Client: The target is the probable septum site-determining protein MinC from Dethiosulfovibrio salsuginis.

Target sequence: MTNKQTGAVLLKGSGNGLRLIIPDDVPIDKVIEDARLLLKEASAMVSGMDIIVDTGTRPVDEQELVFLLQRLIWGESLKVSFWRCENSAARDLISNSGFKLEFPPAQIDSQDYDALVIDRSLRSGQRISHPGDVLVMGNVHDGAEVSATGNVCVFGRLSGVVHAGADGDDRRFITADNFNARQIRIGNKVSNDVDLSDHSWWGRPVIISVERGSFQITERK

Starting minibinder: MRLIEVAIRYLERRVRDLPPAVSEYFRRRLERLRRRARQFRHPSEEQEMYLMEILMELVREFRRFRQ

Here is the predicted structure of the unmutated complex.
């Protein structure tokens, strides 16, 4: 299958159509410029073909979506059948704007830097802050604190305070092998006012996430 | 590197010290988990939770043997 690239923009053959892959951290003006040149170079291949716009993990906001629509998609008369978005805010924006998403939702090509592995228990007074995922292979005791911009996984008893998505990312999750915490935080959500000890999943394996603005605590099956 | 792969690598190192039959049991399970994780280039939140449930079970089993 034919792959073509201009700058960081990639055009790949994909089943019954073409996939236009948009980079994460290139300014939108440059993305559009590179994409237009790429499409011109591949004009014979592109004519009449269905296109999937794959924005990857790019945090496409409303302004960038408008630029993509006006200057690339409508400006070049592209036949866009689906969008693929791994960034949840961008995915919501695109879906709420009436565009179709490729199903199943895109696989996340995680190029995250190394997760921090703490191969010990954390005691009262110990605090960890990490820009990424944190795995604790031990207990998080009362008085200990773990803050991660990514996910937090405790493979032991969780009694202390953990904060996943510490930069405000509500899409992160917390896991614990034995849930015994009085407070958890995911993104901007805090469980301060909930007595978690009264629930059937107290002291059991759990996965904790936020769905529609509310904590969801799932006992491991 | 994805969280799931970091966890798998950690466990692979730790299971090397277990008796050969037990080590082989965990290596097979970990390799299967790695293959499933790689099938999802950009996993949905549901796919990620599924992988995490499998990982949590494996870690719990491993900790029981390591006692």
């Amino acid at each position: 299958m034919t792959n073509k690239q201009t700058g960081a923009v990639l055009l790949k053959g994909s089943g019954n159509g073409l996939r236009l892959i948009i980079p994460d951290d290139v300014p939108i003006d440059k993305v559009i410029e590179d994409a237009r040149l790429l499409l011109k170079e591949a004009s014979a291949m592109v004519s009449g073909m269905d296109i999937i716009v794959d924005t990857g993990t790019r945090p496409v906001d409303e302004q960038e979506l408008v630029f993509l629509l006006q200057r690339l998609i409508w400006g070049e008369s592209l036949k866009v059948s689906f969008w693929r978005c791994e960034n949840s805010a961008a995915r919501d924006l695109i879906s709420n704007s009436g565009f179709k998403l490729e199903f199943p939702p895109a696989q996340i090509d995680s190029q995250d830097y190394d997760a921090l592995v703490i191969d010990r228990s954390l005691r009262s007074g110990q605090r960890i802050s990490h820009p990424g995922d944190v795995l604790v292979m031990g207990n998080v005791h009362d008085g200990a604190e773990v803050s991660a911009t990514g996910n937090v996984c405790v493979f032991g008893r969780l009694s202390g305070v953990v904060h996943a998505g510490a930069d405000g990312d509500d899409r992160r999750f917390i896991t614990a092998d034995n849930f015994n915490a009085r407070q958890i935080r995911i993104g901007n959500k805090v469980s301060n006012d909930v007595d978690l000890s009264d629930h059937s999943w107290w002291g059991r394996p759990v996965i904790i996430s936020v769905e529609r603005g509310s904590f969801q605590i799932t006992e491991r099956k | 590197m994805r969280l799931i792969e970091v966890a798998i690598r950690y466990l692979e190192r730790r299971v090397r010290d277990l008796p050969p039959a037990v080590s082989e049991y965990f290596r097979r399970r970990l390799e299967r988990l790695r293959r499933r994780a790689r099938q999802f280039r950009h996993p949905s939140e549901e796919q990620e939770m599924y992988l995490m449930e499998i990982l949590m079970e494996l870690v719990r089993e491993f900790r029981r043997f390591r006692q």

Consultant: All structures and binding effects discussed here are computed estimates, and none has been tested experimentally.

Client: The first step changes binder Met1 to His and Ser44 to Ile, both in loops. What happens?

Consultant: Predicted affinity is essentially unchanged, so the starting design remains the incumbent, our best so far. Met1 only grazes target Tyr113 and Asp114, and His1 makes no lasting contact. Neither residue at position 44 engages the target, although the pose shifts.

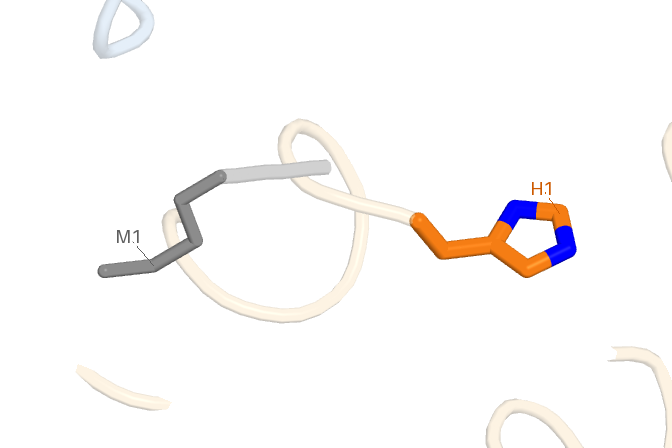
Met1 to His, with no target residue near enough to draw; close-ups show old side chains in gray, new ones in orange and target residues in blue. Here and below, any dashes link polar atoms that lie close in one sampled model; the text follows the consensus of the predictions, so the two can differ.

Client: What about Arg2 to Lys in helix 1, with Leu55 to Ile in helix 3?

Consultant: The pair ranks better and becomes the incumbent. Neither Arg2 nor Lys2 holds a steady contact, and Ile55 rests against target Phe155 as leucine does. Elsewhere, binder Met1 gains a backbone hydrogen bond with target Ala115, and binder Met52 reaches Phe155. The benefit may come from these indirect adjustments.

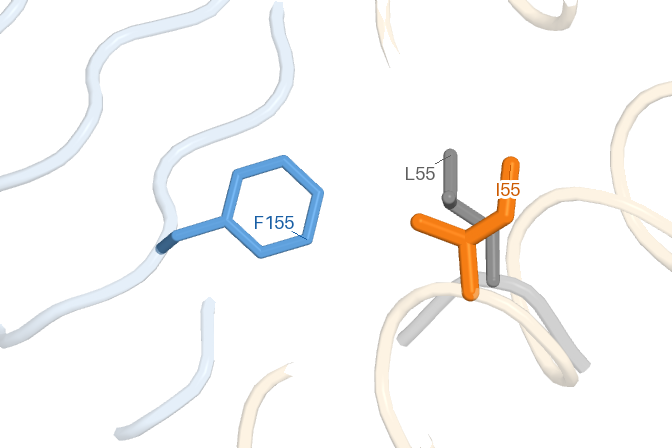
Leu55 to Ile, beside target Phe155.

Client: Next, Glu53 to Lys and Glu57 to Arg, both in helix 3?

Consultant: Predicted affinity falls. Glu53 forms a salt bridge with target Arg220, whereas Lys53 lies against Arg220 and Ile207 with a backbone hydrogen bond to the arginine. Arg57 brings another positive charge near Arg220, so repulsion is a plausible cost. The contacts just gained by binder Met1 and Met52 also disappear.

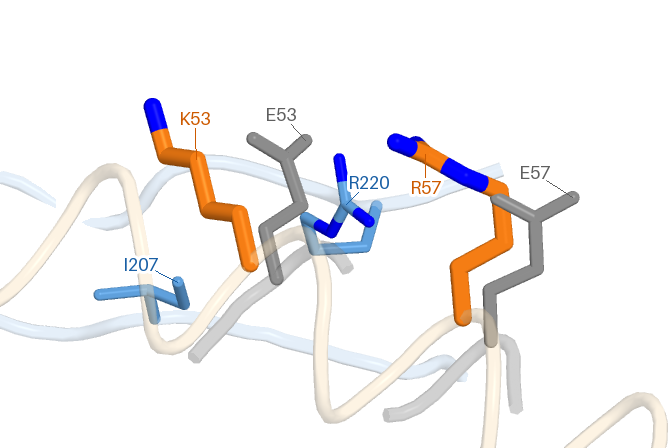
Glu53 to Lys and Glu57 to Arg, with target Ile207 and Arg220.

Client: How do Leu3 to Tyr in helix 1 and Met52 to Phe in helix 3 fare?

Consultant: They rank far worse, and no reliable pose emerges. In the incumbent, Leu3 sits against target Asp133, Leu135, Cys153 and Phe173, while Met52 covers Cys153, Phe155 and Phe173. Rigid rings may crowd this shared, largely hydrophobic patch, though either could be responsible.

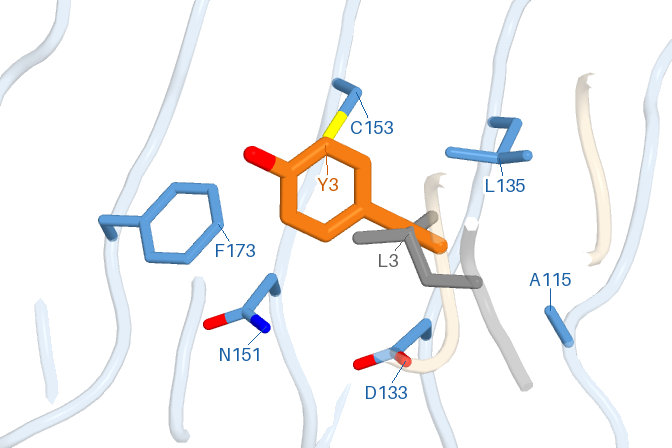
Leu3 to Tyr, with target Asp133, Leu135, Cys153 and Phe173.

Client: And Val6 to Leu in helix 1, with Met49 to Phe and Glu57 to Lys in helix 3?

Consultant: This is computed to be strongly unfavorable, and the binder cannot be placed with confidence. In the incumbent, Val6 meets target Ala115, Met49 lies on Phe173 and Ile207, and Glu57 brushes Arg220. Extra bulk or the reversed charge could be the cause.

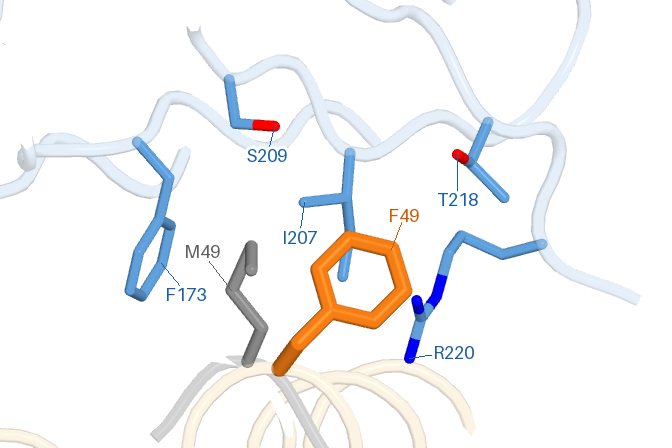
Met49 to Phe, with target Phe173, Ile207 and Ser209.

Client: Suppose helix 3 takes Glu45 to Asn, Glu48 to Tyr and Met52 to Gln.

Consultant: Predicted affinity falls sharply, and the pose is uncertain. The step removes Glu45's salt bridge with target Arg171 and puts a polar amide where Met52 covers hydrophobic side chains. Glu48 lies on target Phe173 near the like-charged Asp133, but any relief from removing its charge is outweighed.

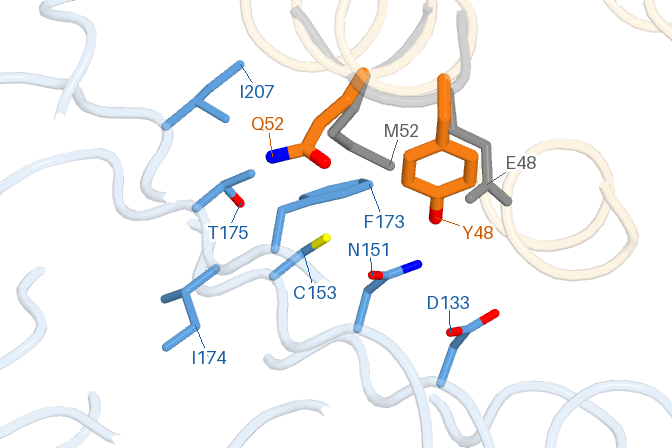
Met52 to Gln and Glu48 to Tyr, with target Asp133, Cys153 and Phe173.

Client: What of Met56 to Ile and Arg63 to Gln, further along that helix?

Consultant: The variant is predicted to bind more weakly, without a dependable pose. Met56 spans target Phe155, Thr175 and Ile207, which a shorter, branched isoleucine may struggle to match. Arg63 lies against Phe155, hydrogen-bonds to its backbone and forms a salt bridge with target Asp177. Neutral glutamine cannot supply that bridge.

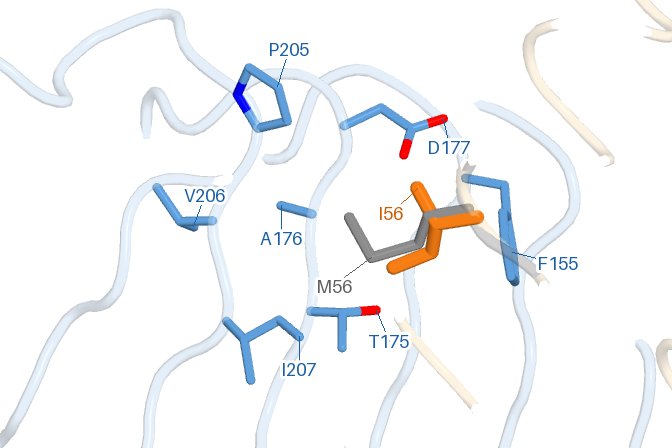
Met56 to Ile, with target Phe155, Thr175 and Ile207.

Client: Now Tyr10 to Trp in helix 1 and Glu53 to Gly in helix 3?

Consultant: Predicted affinity rises sharply, making this the incumbent. Like tyrosine, Trp10 hydrogen-bonds to target Asp119 and lies against it and Met137, and its larger ring may cover them better. Gly53 gives up the Arg220 salt bridge, which is evidently dispensable here. Meanwhile, binder Glu57 pairs with target Lys221, and binder Met49 reaches Ser209. The two replacements' contributions cannot be separated.

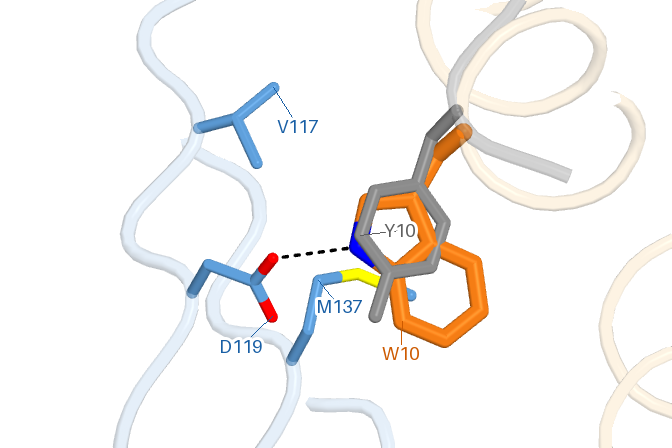
Tyr10 to Trp, with target Val117, Asp119 and Met137.

Client: Then Ala7 to Met and Trp10 to Phe in helix 1, plus Met49 to Phe?

Consultant: That ranks far worse. Ala7 hardly reaches target Leu135, while Met7 presses against Leu135, Met137 and Phe155. Phe10 keeps its packing and adds Val117, but cannot hydrogen-bond to Asp119. Phe49 has the same neighbors as methionine. The pose shifts, so the added bulk may be displacing the binder.

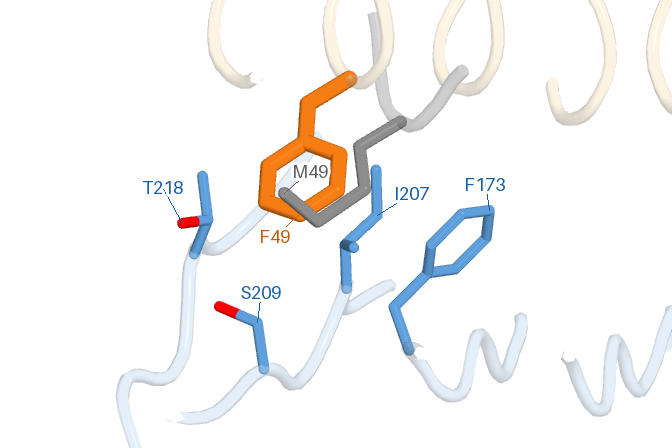
Met49 to Phe, beside target Phe173, Ile207 and Ser209.

Client: How about Leu3 to Met with Met56 to Glu?

Consultant: The combination is computed to be unfavorable. Met3 loses leucine's contacts with target Cys153 and Phe173. Glu56 gains a hydrogen bond to target Thr175 and a salt bridge with Arg220, but leaves Ile207. Those bonds may not repay the cost of stripping water from a carboxylate beside Phe155.

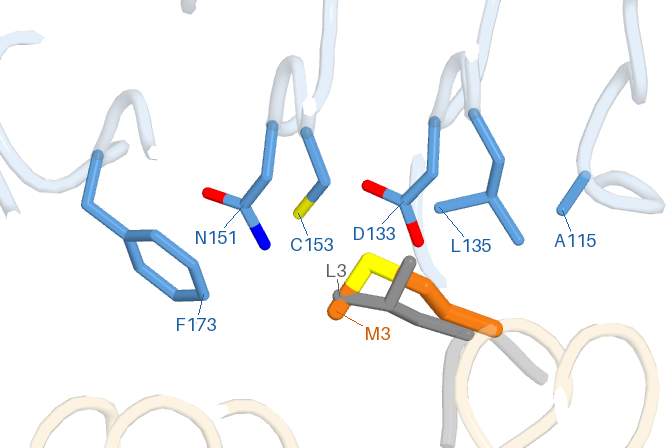
Leu3 to Met, with target Leu135, Cys153 and Phe173.

Client: What follows from Val6 to Leu, Glu45 to Met and Arg63 to Lys?

Consultant: The design is predicted to bind much more weakly. Leu6 extends from target Ala115 to Val117, and Met45 trades a salt bridge with Arg172 for packing against it. Lys63 keeps the hydrogen bond to Phe155's backbone but loses the packing there and the Asp177 bridge. Charge alone may not substitute for arginine's reach and flat tip, though three replacements blur the cause.

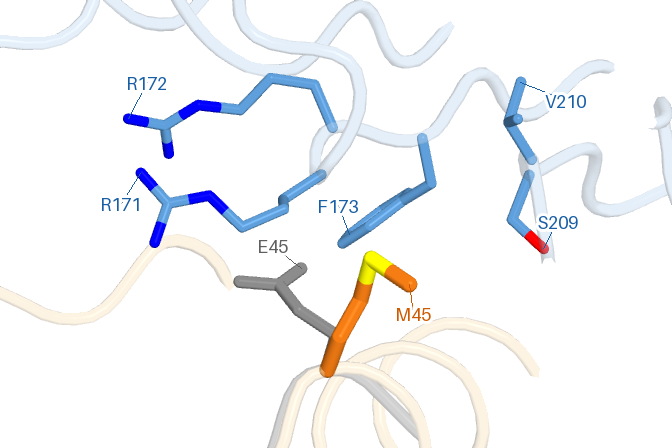
Glu45 to Met, with target Arg171 and Arg172.

Client: And Leu3 to Met together with Ile55 to Phe and Glu57 to Met?

Consultant: It ranks about level, and the incumbent stays. This time Met3 keeps all of leucine's contacts, and Phe55 meets target Phe155 as isoleucine does. Met57 loses the Lys221 salt bridge, which is either minor or offset, perhaps by binder Glu48's new hydrogen bond to target Asn151.

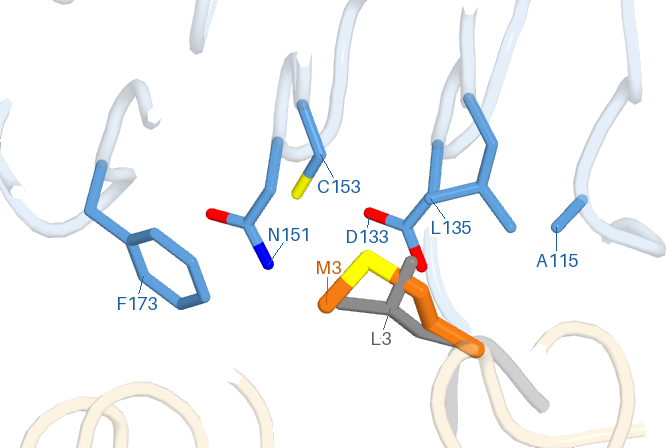
Leu3 to Met, with target Asp133, Asn151 and Phe173.

Client: Next, Ala7 to Phe and Glu45 to Asp?

Consultant: Predicted affinity falls steeply, with no trustworthy pose. Phenylalanine may not fit where Ala7 faces target Leu135, echoing the step with Met7. Aspartate keeps Glu45's charge but may be too short to lie along target Arg171 and reach Arg172.

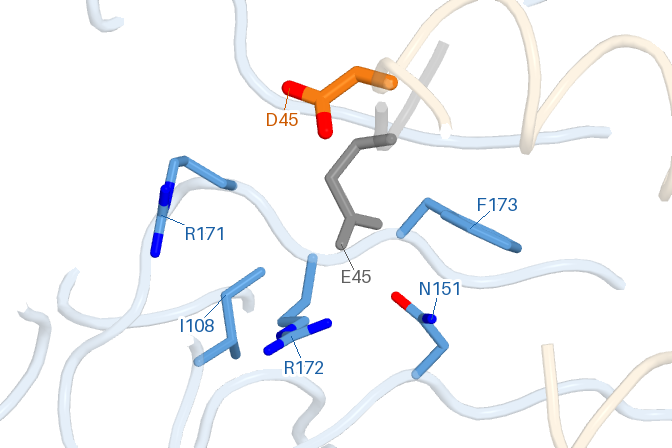
Glu45 to Asp, with target Arg171, Arg172 and Phe173.

Client: What about Leu3 to Ala, Val6 to Ala and Glu45 to Met?

Consultant: This design is predicted to bind more tightly and becomes the incumbent. Ala3 retains only target Asp133, Ala6 skims Ala115 and Val117, and Met45 lies against Arg171 and Ser209 without a salt bridge. Binder Lys2 gains a hydrogen bond to target Asp112's backbone, and binder Met56 leaves Ile207 while gaining Phe155 and Ala176. Smaller side chains may let the helices settle more comfortably. Met45 also appears with Leu6 and Lys63, which now look the likelier causes of that earlier loss.

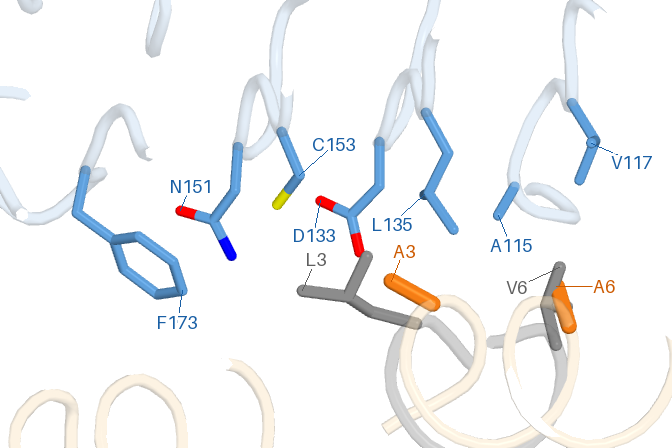
Leu3 to Ala and Val6 to Ala, with target Ala115, Val117 and Asp133.

Client: How do Lys2 to Ser, Met56 to Glu and Arg63 to Met turn out?

Consultant: They are computed to be highly unfavorable. Ser2 loses lysine's hydrogen bond to target Asp112, packing against Tyr113 and salt bridge with Asp114. Met63 cannot donate arginine's hydrogen bonds to the backbone of target Met137 and Phe155. Glu56 again bonds to Thr175 and Arg220, but this does not rescue the design.

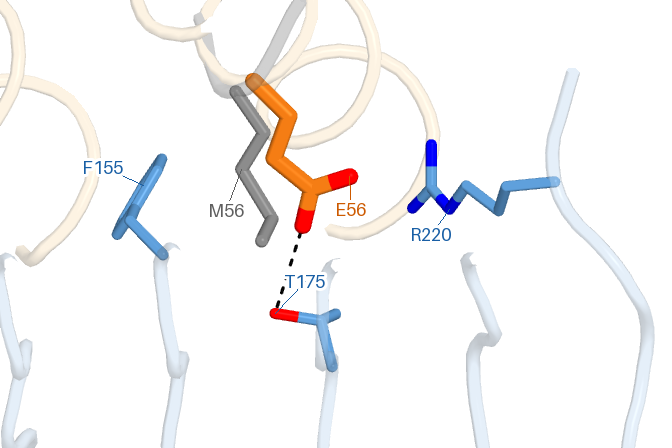
Met56 to Glu, with target Phe155, Thr175 and Arg220.

Client: And Arg32 to Ala in helix 2, with Tyr50 to Glu in helix 3?

Consultant: Predicted affinity holds about steady, so the incumbent stays. Neither position has a lasting target contact before or after, which probably explains the tolerance.

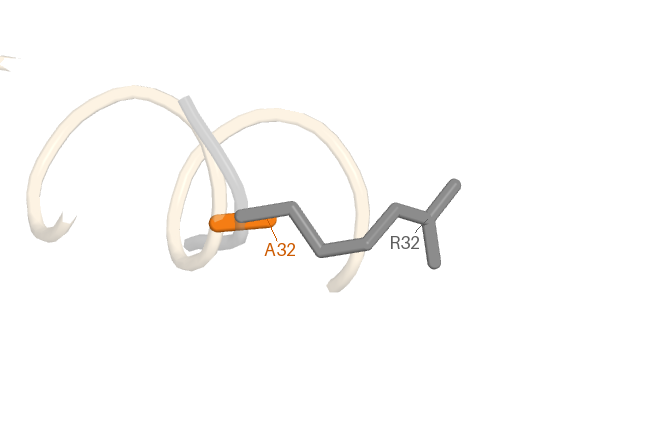
Arg32 to Ala, with no target residue near enough to draw.

Client: Which design ranks best overall?

Consultant: The one carrying Arg2 to Lys, Leu3 to Ala, Val6 to Ala, Tyr10 to Trp, Glu45 to Met, Glu53 to Gly and Leu55 to Ile. It ranks far better than the start, with a confidently predicted interface.

Final sequence: MKAIEAAIRWLERRVRDLPPAVSEYFRRRLERLRRRARQFRHPSMEQEMYLMGIIMELVREFRRFRQ

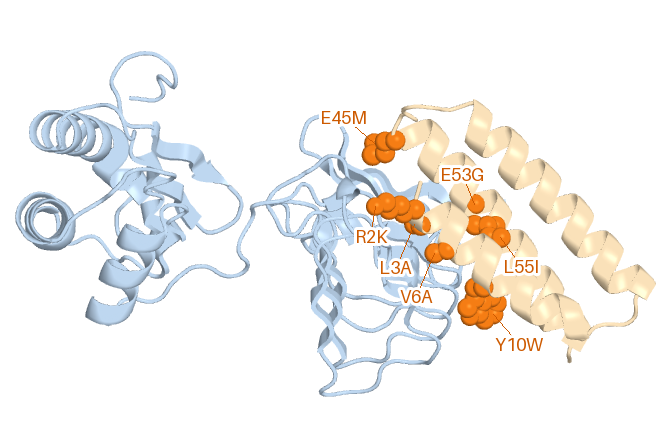
The final complex, with the target pale blue, the binder pale orange and side chains that differ from the start as orange spheres.

Client: What does this target want from a binder?

Consultant: The predictions favor a flexible hydrophobic face on helix 3, with binder Met49, Met52 and Met56 covering target Cys153, Phe155, Phe173, Thr175 and Ile207. Val59 adds packing against Phe155, and Met45 lies along Arg171.

Around that face, they favor polar anchors. Binder Lys2 pairs with target Asp114, and Arg14 with Asp119. Trp10 offers both a ring against Met137 and a hydrogen bond to Asp119, while Arg63 bonds to the backbone of Met137 and Phe155. Small side chains appear to suit binder positions 3, 6, 7 and 53.

The predictions argue against added bulk at 6 and 7, aromatic rings at 3, 49 and 52, polar side chains at 52 and 56, positive charge at 53 and 57, and replacing Arg63. Each of these warnings comes from combined replacements, so it describes a trend rather than an isolated effect.